An antibody Fv against a glutaredoxin domain-containing protein

The starting design is an antibody Fv whose heavy chain (HC) and light chain (LC) sit across helices and loops of a glutaredoxin domain-containing protein from Bacilli. All structures and outcomes here are computed predictions, with no experiment to confirm them.

Target: MTQTNQEANIILWAKDGCHYCQEIKDFFQEKELAYQVIDVTQQDNFRDILFAKYGIRYVPVVEVAPAGSQTYQGITDLGLEHVINGLRQAEIGV

Starting design: VH: QVQLKESGPGLVAPSQSLSITCTVSGFSLTVHYLNWVRQPPGKGLEWLGMISFRGYEDYNSALKSRLSISKDNSKSQVFLKMNSLHTDDTARYYCARAEGFGIAYWGQGTTLTVSS VL: DIQMTQSPASLSASVGETVTITCRASGNDLDLYAWYQQKQGKSPQLLVYYASKLADGVPSRFSGSGSGTQYSLKINSLQPEDFGSYYCQHTYDDPPTFGGGTKLEIK

Structure prediction before any mutation:
């Protein structure tokens, strides 16, 4: 089934070997959500960006912008509950 | 209100198997991780393993050949099984829920004694 | 696996003193470390996570600090209820191992 909410933007900050990250990828794939990955595995400069924006260096971090918006909400609390809540606040049905 | 309660056999003979049930309330196993931790008498905490909300399992490297964690989301239960028990496995066994990057909710634990 | 070396293993102090417990990790875990208090016969209780963030209801006389591979728990102005055991844990990479513990006893 093709995802119908292609105007919303979802970004996942992730690294290799992170099972927390993989479970979010699996969730996005199960829900057929389009998303982009920013891979921080060997990119310390990308972690500097996370630190500047959110004060953290860990992944996963999910950023979501509602359809028609360029304003992203950062979801930095670990747990699927937090990701689901953030997606719903961006009006993405999950 | 988040609650976790362990239930186990209390006393088991060496070479037998352990089965402990964690019954949870106040949250869903479909969106939270559950951990198992044990503590031998007079000693420190030892992480045993976890089960994720999607059923991914991870285990203490030294014990993984003897451990199995499973859950039943509909009954709000998580199960710890350990085979080939030794007297060294005598401990208090806890189930516990992580909140972010800390284990914020702990059961009261249940004591397992492995003895002839 | 990241191994946690906690020191001291035991510590005697008087009410009103300030104490510091340290934990050294064999590898960097993104500053994702926690501290637990366990009183005799009770379950552990989370004190600190993210190296320095206090869990709900924890008195401000507790503080966590550190970065990289070295972390400390400081207890200012010890109270009678603070005596017990303390454990550090790295909490991000698998397996999330505990330090060996520090028993804090009344002098």
């Amino acid at each position: 089934m093709t995802q119908t909410n292609q105007e919303a933007n979802i970004i996942l900050w992730a690294k290799d070997g992170c099972h927390y990250c993989q479970e979010i990828k699996d969730f996005f794939q199960e829900k057929e959500l389009a998303y982009q990955v920013i891979d921080v595995t060997q990119q310390d400069n990308f972690r500097d960006i996370l630190f500047a924006k959110y004060g953290i260096r860990y992944v996963p971090v999910v950023e979501v912008a509602p359809a028609g918006s360029q304003t992203y909400q950062g979801i930095t609390d670990l747990g699927l509950e937090h990701v689901i809540n953030g997606l719903r606040q961006a009006e993405i049905g999950v | 209100q988040v609650q976790l309660k362990e239930s186990g056999p209390g006393l088991v003979a060496p070479s037998q198997s352990l089965s402990i049930t964690c019954t949870v309330s106040g949250f869903s196993l479909t969106v939270h991780y559950l951990n198992w931790v044990r503590q031998p008498p007079g000693k420190g905490l030892e992480w045993l393993g976890m089960i994720s909300f999607r059923g991914y399992e991870d285990y203490n490297s030294a014990l993984k050949s003897r451990l199995s964690i499973s859950k039943d989301n509909s009954k709000s239960q998580v199960f710890l099984k350990m085979n080939s028990l030794h007297t060294d496995d005598t401990a208090r066994y806890y189930c516990a829920r992580a909140e972010g990057f800390g284990i914020a909710y702990w059961g009261q634990g249940t004591t397992l004694t492995v003895s002839s | 696996d990241i191994q946690m070396t906690q020191s001291p293993a035991s510590l005697s102090a008087s009410v009103g003193e300030t104490v510091t417990i340290t934990c050294r990790a064999s590898g960097n875990d993104l500053d994702l470390y926690a501290w637990y208090q366990q009183k005799q016969g009770k379950s552990p209780q989370l004190l600190v996570y993210y190296a320095s963030k206090l869990a709900d209801g924890v008195p401000s006389r507790f503080s966590g600090s550190g970065s990289g591979t070295q972390y400390s728990l400081k207890i200012n102005s010890l109270q009678p209820e603070d005596f017990g055991s303390y454990y550090c844990q790295h909490t991000y990479d698998d397996p999330p191992t505990f330090g060996g513990g520090t028993k804090l006893e009344i002098k």

Numbering runs sequentially along each chain, not by an antibody scheme. Binder residues carry HC or LC, and unlabelled residues belong to the target.

The heavy chain mostly covers the helices. HC Y33 and HC S52 hydrogen-bond to E23, HC R54 forms a salt bridge with E30, and HC V31 and HC H32 meet E81. On the loops, HC F101, LC L30, LC L32 and LC Y50 gather around Y58, while LC Y92 hydrogen-bonds to the V59 backbone. Each step makes swaps in the template, the best design so far.

Step 1. LC T91 grazes Y20, and LC D93 grazes K15. What do LC T91I and LC D93Y do?

Result: A large predicted loss, so the template stays. No reliable pose emerges, leaving no contacts to explain why.

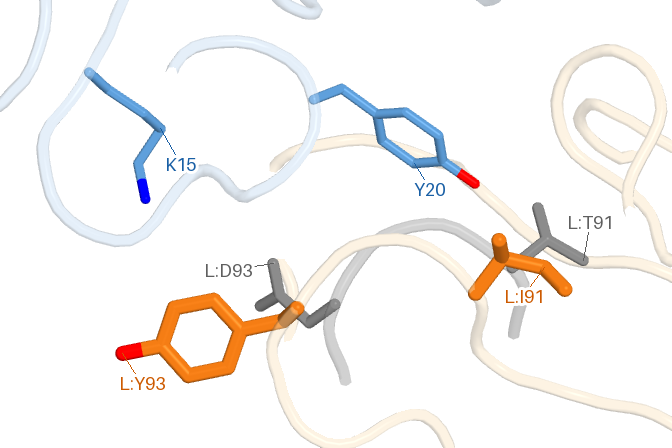
LC T91I and LC D93Y near K15 and Y20, with old side chains gray, new ones orange and target residues blue. Each close-up shows one of several predicted models, with close polar atoms joined by dashes; the text goes by what most predictions agree on, which may be fewer bonds.

Step 2. HC G100 brushes L78 and LC D93 brushes K15, while LC Y92 lies against K15, Y20 and V59. How do HC G100A, LC Y92V and LC D93Q fare?

Result: The design ranks far worse and cannot be placed with confidence. Valine cannot make tyrosine's side-chain bond to V59, which may contribute.

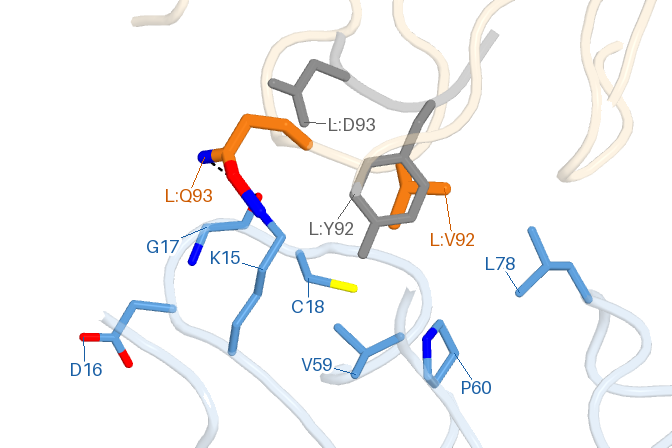
LC Y92V and LC D93Q near K15, C18 and V59.

Step 3. HC Y33 touches Y20 and bonds to E23, and HC F53 rests on E23 and L80. What follows from HC Y33I and HC F53Y?

Result: Predicted binding is about unchanged, and the template stays. HC I33 still touches Y20, and HC Y53 keeps the old ring's partners. The lost bond to E23 appears dispensable.

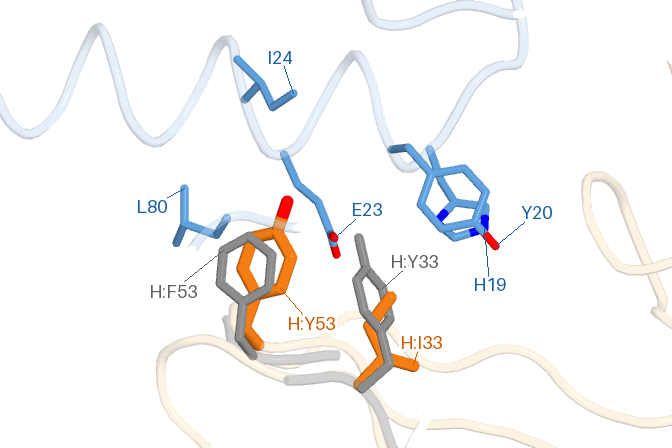
HC Y33I and HC F53Y near Y20, E23 and L80.

Step 4. HC V31 leans on E81. What if HC V31I joins HC Y33I and HC F53Y, the swaps beside Y20, E23 and L80?

Result: The set is predicted to impair binding. The pose shifts, moving HC I33 onto E23 and extending HC Y53 to D26 and F27. Despite new contacts elsewhere, HC H32 and HC S52 lose their hydrogen bonds. Comparison with step 3 implicates HC V31I, perhaps through its extra bulk.

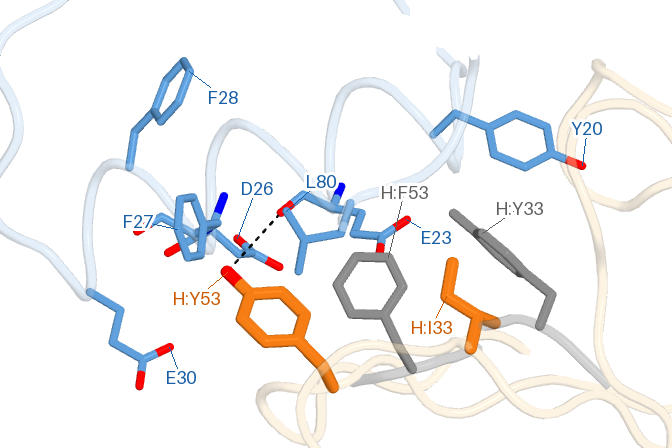
HC Y33I and HC F53Y near E23, D26, F27 and L80.

Step 5. HC H32 bonds to E81, HC Y33 meets Y20 and E23, and LC L30 touches R47 and Y58. What do HC H32S, HC Y33I and LC L30D bring?

Result: A predicted gain, and all three enter the template. LC D30 forms a salt bridge with R47, HC I33 nestles against Y20 and L78, and HC S32 has no lasting partner. A carboxylate plausibly suits the positive R47 better than leucine does, though no swap is isolated.

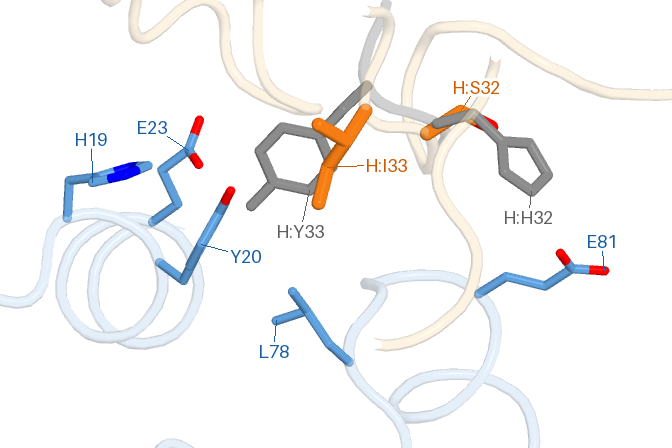
HC H32S and HC Y33I near Y20, L78 and E81.

Step 6. HC R54 runs along E23, D26 and F27 to pair with E30. HC Y56 covers H19 and E23, and HC F101 touches Y58 and L78. How do HC R54K, HC Y56N and HC F101I compare?

Result: They are predicted to destabilize the complex greatly, and the pose is uncertain. Lysine preserves the charge, so the cost may lie in losing arginine's shape or the aromatic rings.

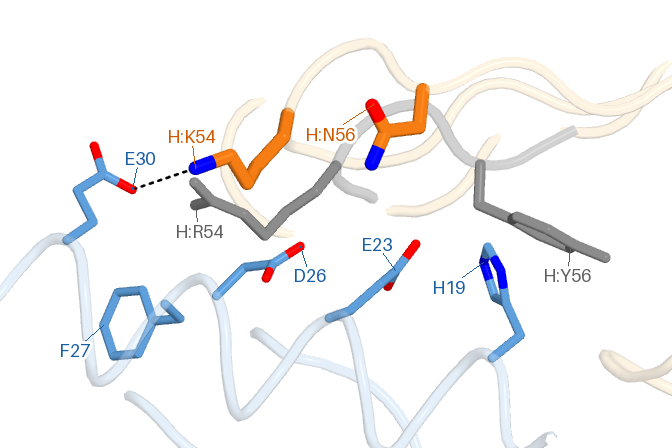
HC R54K and HC Y56N near H19, E23 and E30.

Step 7. HC E99 bonds to H82 near the like-charged E81, and LC D93 pairs with K15. LC L32 and LC Y50 flank Y58, the latter also meeting I56 and the R57 backbone. What about HC E99Q, LC L32Y, LC Y50L and LC D93L?

Result: The design ranks worse. LC Y32 gains bonds to the Y58 and V59 backbone, but the links to H82, I56 and R57 and the K15 salt bridge disappear, probably outweighing that.

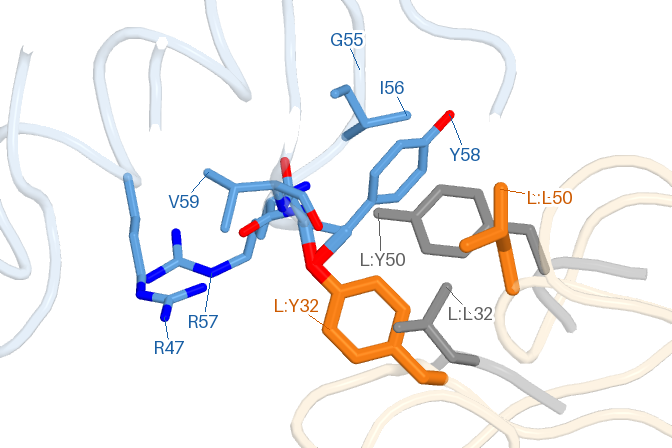
LC L32Y and LC Y50L near I56, R57, Y58 and V59.

Step 8. HC R54 pairs with E30, HC Y56 covers H19 and E23, and LC Y50 holds I56 through Y58. What happens with HC R54T, HC Y56E and LC Y50R?

Result: Predicted binding is far worse. HC T54 loses touch with the target, HC E56 sits near D26, and LC R50 only skims the loop. Trading positive charge for negative beside an acidic helix is a likely cost.

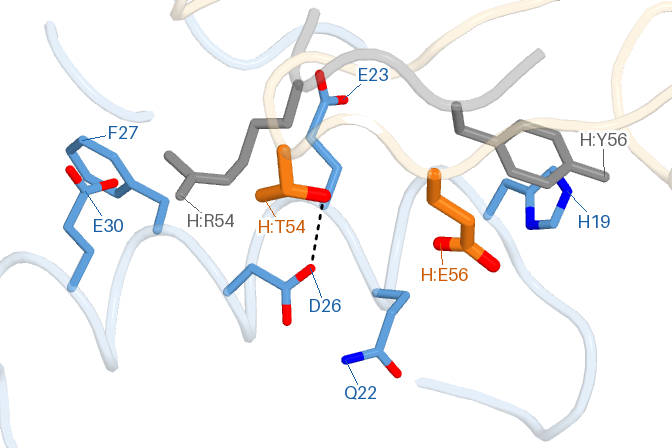
HC R54T and HC Y56E near E23, D26 and E30.

Step 9. HC S52 hydrogen-bonds to E23, and HC E99 to H82. What is the effect of HC S52P with HC E99M?

Result: The predicted loss is large. HC P52 touches H19 and E23, HC M99 finds no stable contact, and the backbones of HC R54 and HC G55 release E23. Proline may distort the loop that cradles this glutamate.

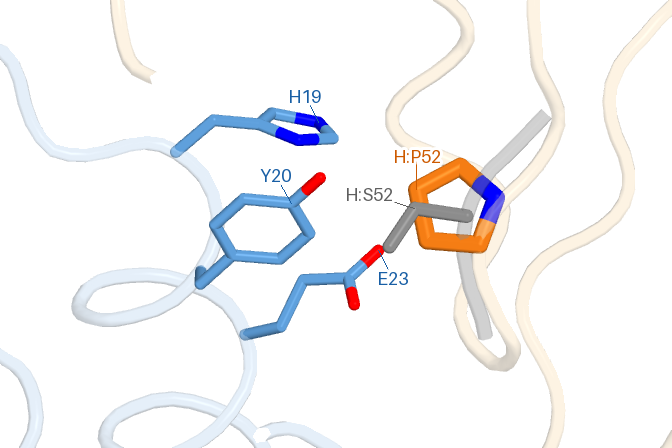
HC S52P near H19, Y20 and E23.

Step 10. HC G55 and HC Y56 offer backbone bonds to E23, HC E99 bonds to H82, and LC Y92 touches K15. Where do HC G55H, HC Y56S, HC E99L and LC Y92W lead?

Result: The variant ranks far worse. LC W92 spreads over K15, C18, Y20 and P60, and HC S56 bonds to E23 but leaves H19. HC H55 and HC L99 lack their predecessors' hydrogen bonds. Broader light-chain packing apparently cannot offset these losses.

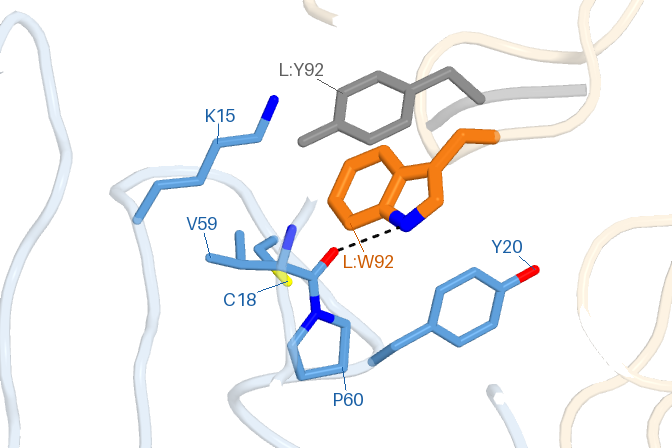
LC Y92W near K15, C18, Y20 and P60.

Step 11. HC S52 bonds to E23, and HC G100 just reaches L78. What comes of HC S52L and HC G100R?

Result: The pair is predicted to stabilize the complex and joins the template. HC L52 fits against H19, Y20 and E23, the HC F53 backbone gains a bond to E23, and HC R100 meets D77. Leucine probably fills space without proline's backbone constraint, while arginine complements an acidic neighbor. Either could drive the gain.

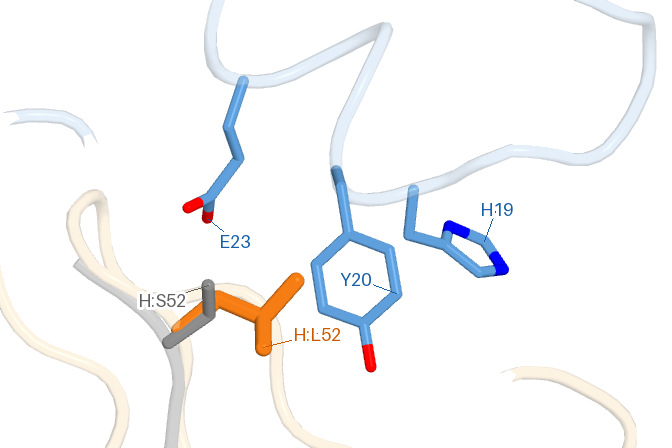
HC S52L near H19, Y20 and E23.

Step 12. HC V31 rests on L80 and E81, while LC D93 now lacks a regular partner. How do HC V31I and LC D93Y fare?

Result: The design is predicted to bind worse. HC I31 keeps the same neighbors. LC Y93 reaches K15, but LC D30 and LC Y92 both lose it, suggesting competition for that lysine.

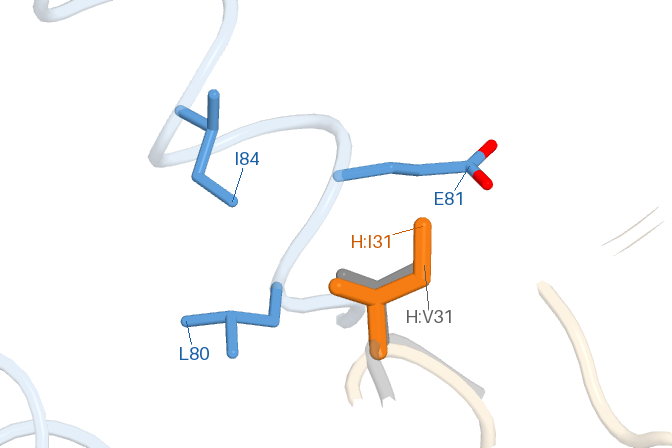
HC V31I near L80, E81 and I84.

Step 13. HC M50 grazes Y20, HC L52 and HC Y56 cover H19 and E23, and HC R54 pairs with E30. What do HC M50L, HC L52F, HC R54Y and HC Y56M do?

Result: They are predicted to impair binding severely. HC F52 keeps leucine's partners, but HC L50 loses contact, HC Y54 reduces the E30 salt bridge to a hydrogen bond, and HC M56 drops a bond to H19. HC G55 also releases E23. Packing seems a poor substitute for these polar links.

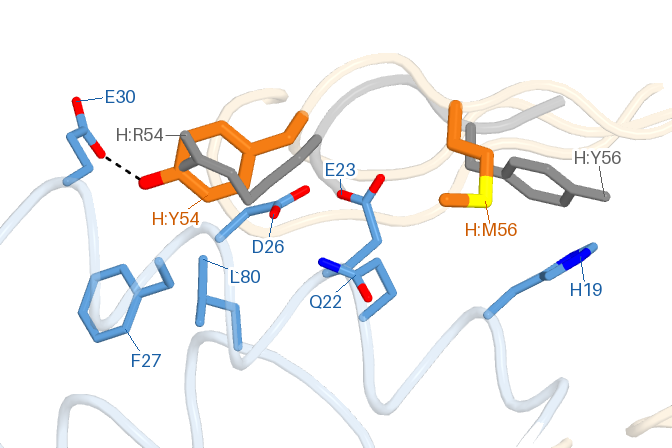
HC R54Y and HC Y56M near H19, E23 and E30.

Step 14. HC F53 lies on E23, G79 and L80, while LC Y92 touches K15 and Y20 and bonds to the V59 backbone. What follows from HC F53Y and LC Y92G?

Result: A predicted loss. HC Y53 keeps the same contacts, whereas LC G92 merely brushes Y20. The missing light-chain ring and its hydrogen bond are the likelier cause.

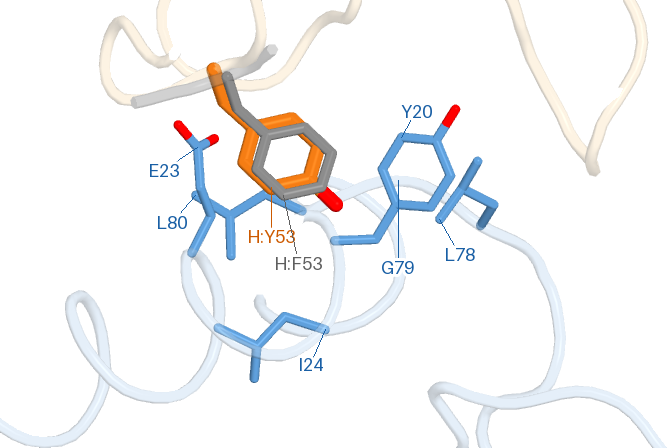
HC F53Y near E23, G79 and L80.

Step 15. HC A98 and LC D93 have no lasting contacts, HC E99 grazes H82, and LC Y92 holds K15, Y20 and V59. What about HC A98L, HC E99Y, LC Y92G and LC D93Y?

Result: The set is predicted to improve binding and becomes the template. HC L98 reaches Y20, and HC Y99 rests on H82. LC Y93 lies against K15, C18 and V59 and takes over the bond to the V59 backbone. Each light-chain swap appears without the other in losing sets, so glycine may make room for the relocated tyrosine, though the heavy-chain swaps could also explain the gain.

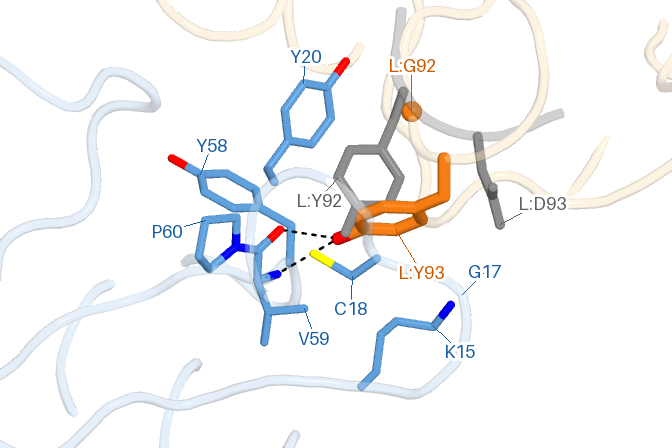
LC Y92G and LC D93Y near K15, C18 and V59.

Step 16. HC R54 pairs with E30, HC Y56 bonds to H19, HC Y99 touches H82, and LC Y50 holds I56 through Y58. How do HC R54Q, HC Y56S, HC Y99F and LC Y50R compare?

Result: This variant ranks worse. HC F99 keeps H82, but HC Q54 offers E30 only a neutral hydrogen bond, HC S56 holds E23 without H19, and LC R50 retains only Y58. Lost charge pairing and ring contacts probably share the blame.

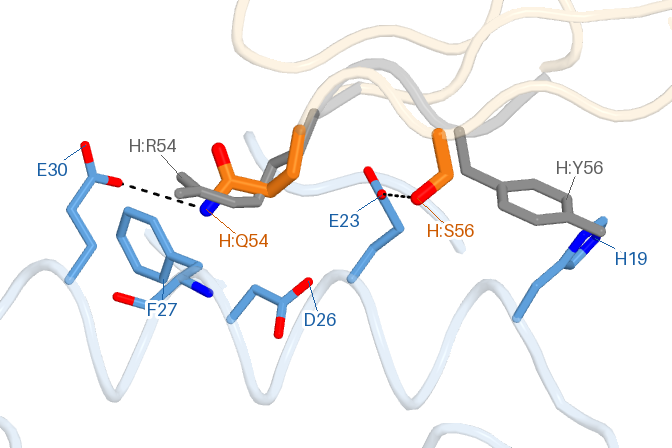
HC R54Q and HC Y56S near H19, E23 and E30.

Step 17. HC V31 shares a backbone bond with L80, HC F53 touches E23, I24 and L80, and HC G55 bonds to E23. What happens with HC V31I, HC F53Y and HC G55S?

Result: They are predicted to destabilize the complex. HC I31 still packs but loses the L80 bond, HC Y53 leaves I24, and HC S55 only skims E23. Each side chain grows, perhaps beyond what these sites accommodate.

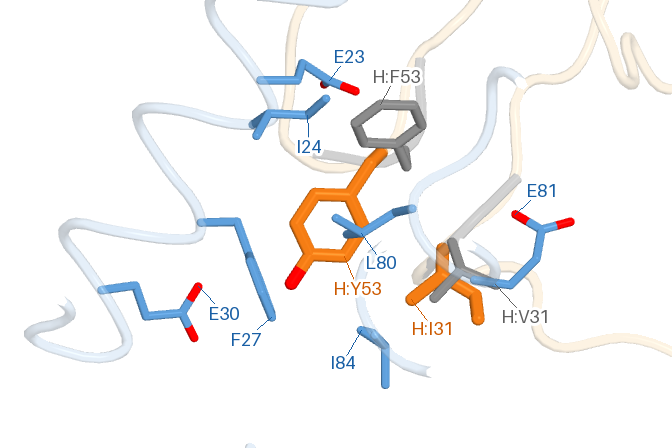
HC V31I and HC F53Y near E23, I24, L80 and E81.

Step 18. HC V31 sits on L80 and E81, and HC Y56 on H19 and E23. What is the effect of HC V31I with HC Y56R?

Result: The design is predicted to bind worse. HC R56 forms salt bridges with E23 and D26 but leaves H19, while HC I31 and HC G55 lack the backbone bonds to L80 and E23, respectively. Every set containing HC V31I loses, so the arginine may not be at fault.

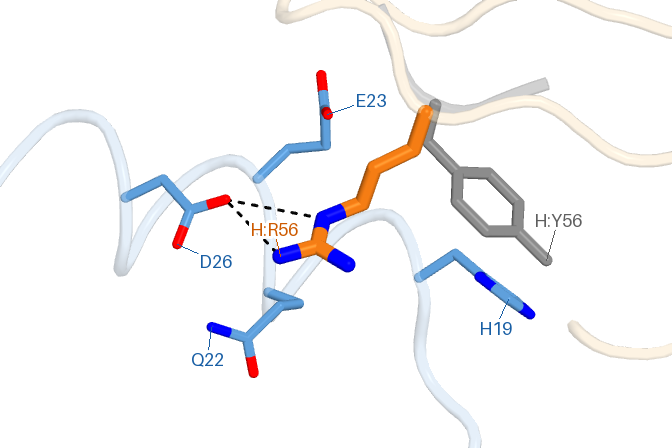
HC Y56R near H19, E23 and D26.

The best design is the template from step 15, which ranks far better than the start. It carries HC H32S, HC Y33I, HC S52L, HC A98L, HC E99Y, HC G100R, LC L30D, LC Y92G and LC D93Y.

Final design: VH: QVQLKESGPGLVAPSQSLSITCTVSGFSLTVSILNWVRQPPGKGLEWLGMILFRGYEDYNSALKSRLSISKDNSKSQVFLKMNSLHTDDTARYYCARLYRFGIAYWGQGTTLTVSS VL: DIQMTQSPASLSASVGETVTITCRASGNDDDLYAWYQQKQGKSPQLLVYYASKLADGVPSRFSGSGSGTQYSLKINSLQPEDFGSYYCQHTGYDPPTFGGGTKLEIK

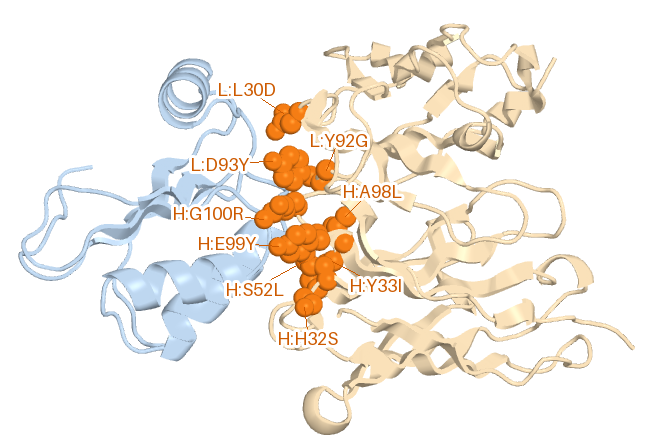
The final complex, with the target pale blue, the binder pale orange and side chains that differ from the start as orange spheres.

Because the swaps come in groups, single-position preferences remain inferences. Along the acidic helix, the predictions favor backbone hydrogen bonds from HC F53 through HC Y56 around E23, with leucine at HC 52, arginine at HC 54 for E30, glycine at HC 55 and tyrosine at HC 56 for H19. They favor hydrophobic side chains around Y20, including HC I33, HC L98 and HC F101, and a ring at HC 99 against H82.

On the target's loops, they favor tyrosines that both pack and bond to backbone: LC Y50 at R57, and LC Y93, beside a glycine, at V59. Opposite charges complete the modelled interface, pairing LC D30 with R47, HC R100 with D77 and HC R97 with E81. The predictions argue against extra bulk at HC 31 or HC 55, proline at HC 52, an acid facing D26, and removing the tyrosine at V59 without supplying another.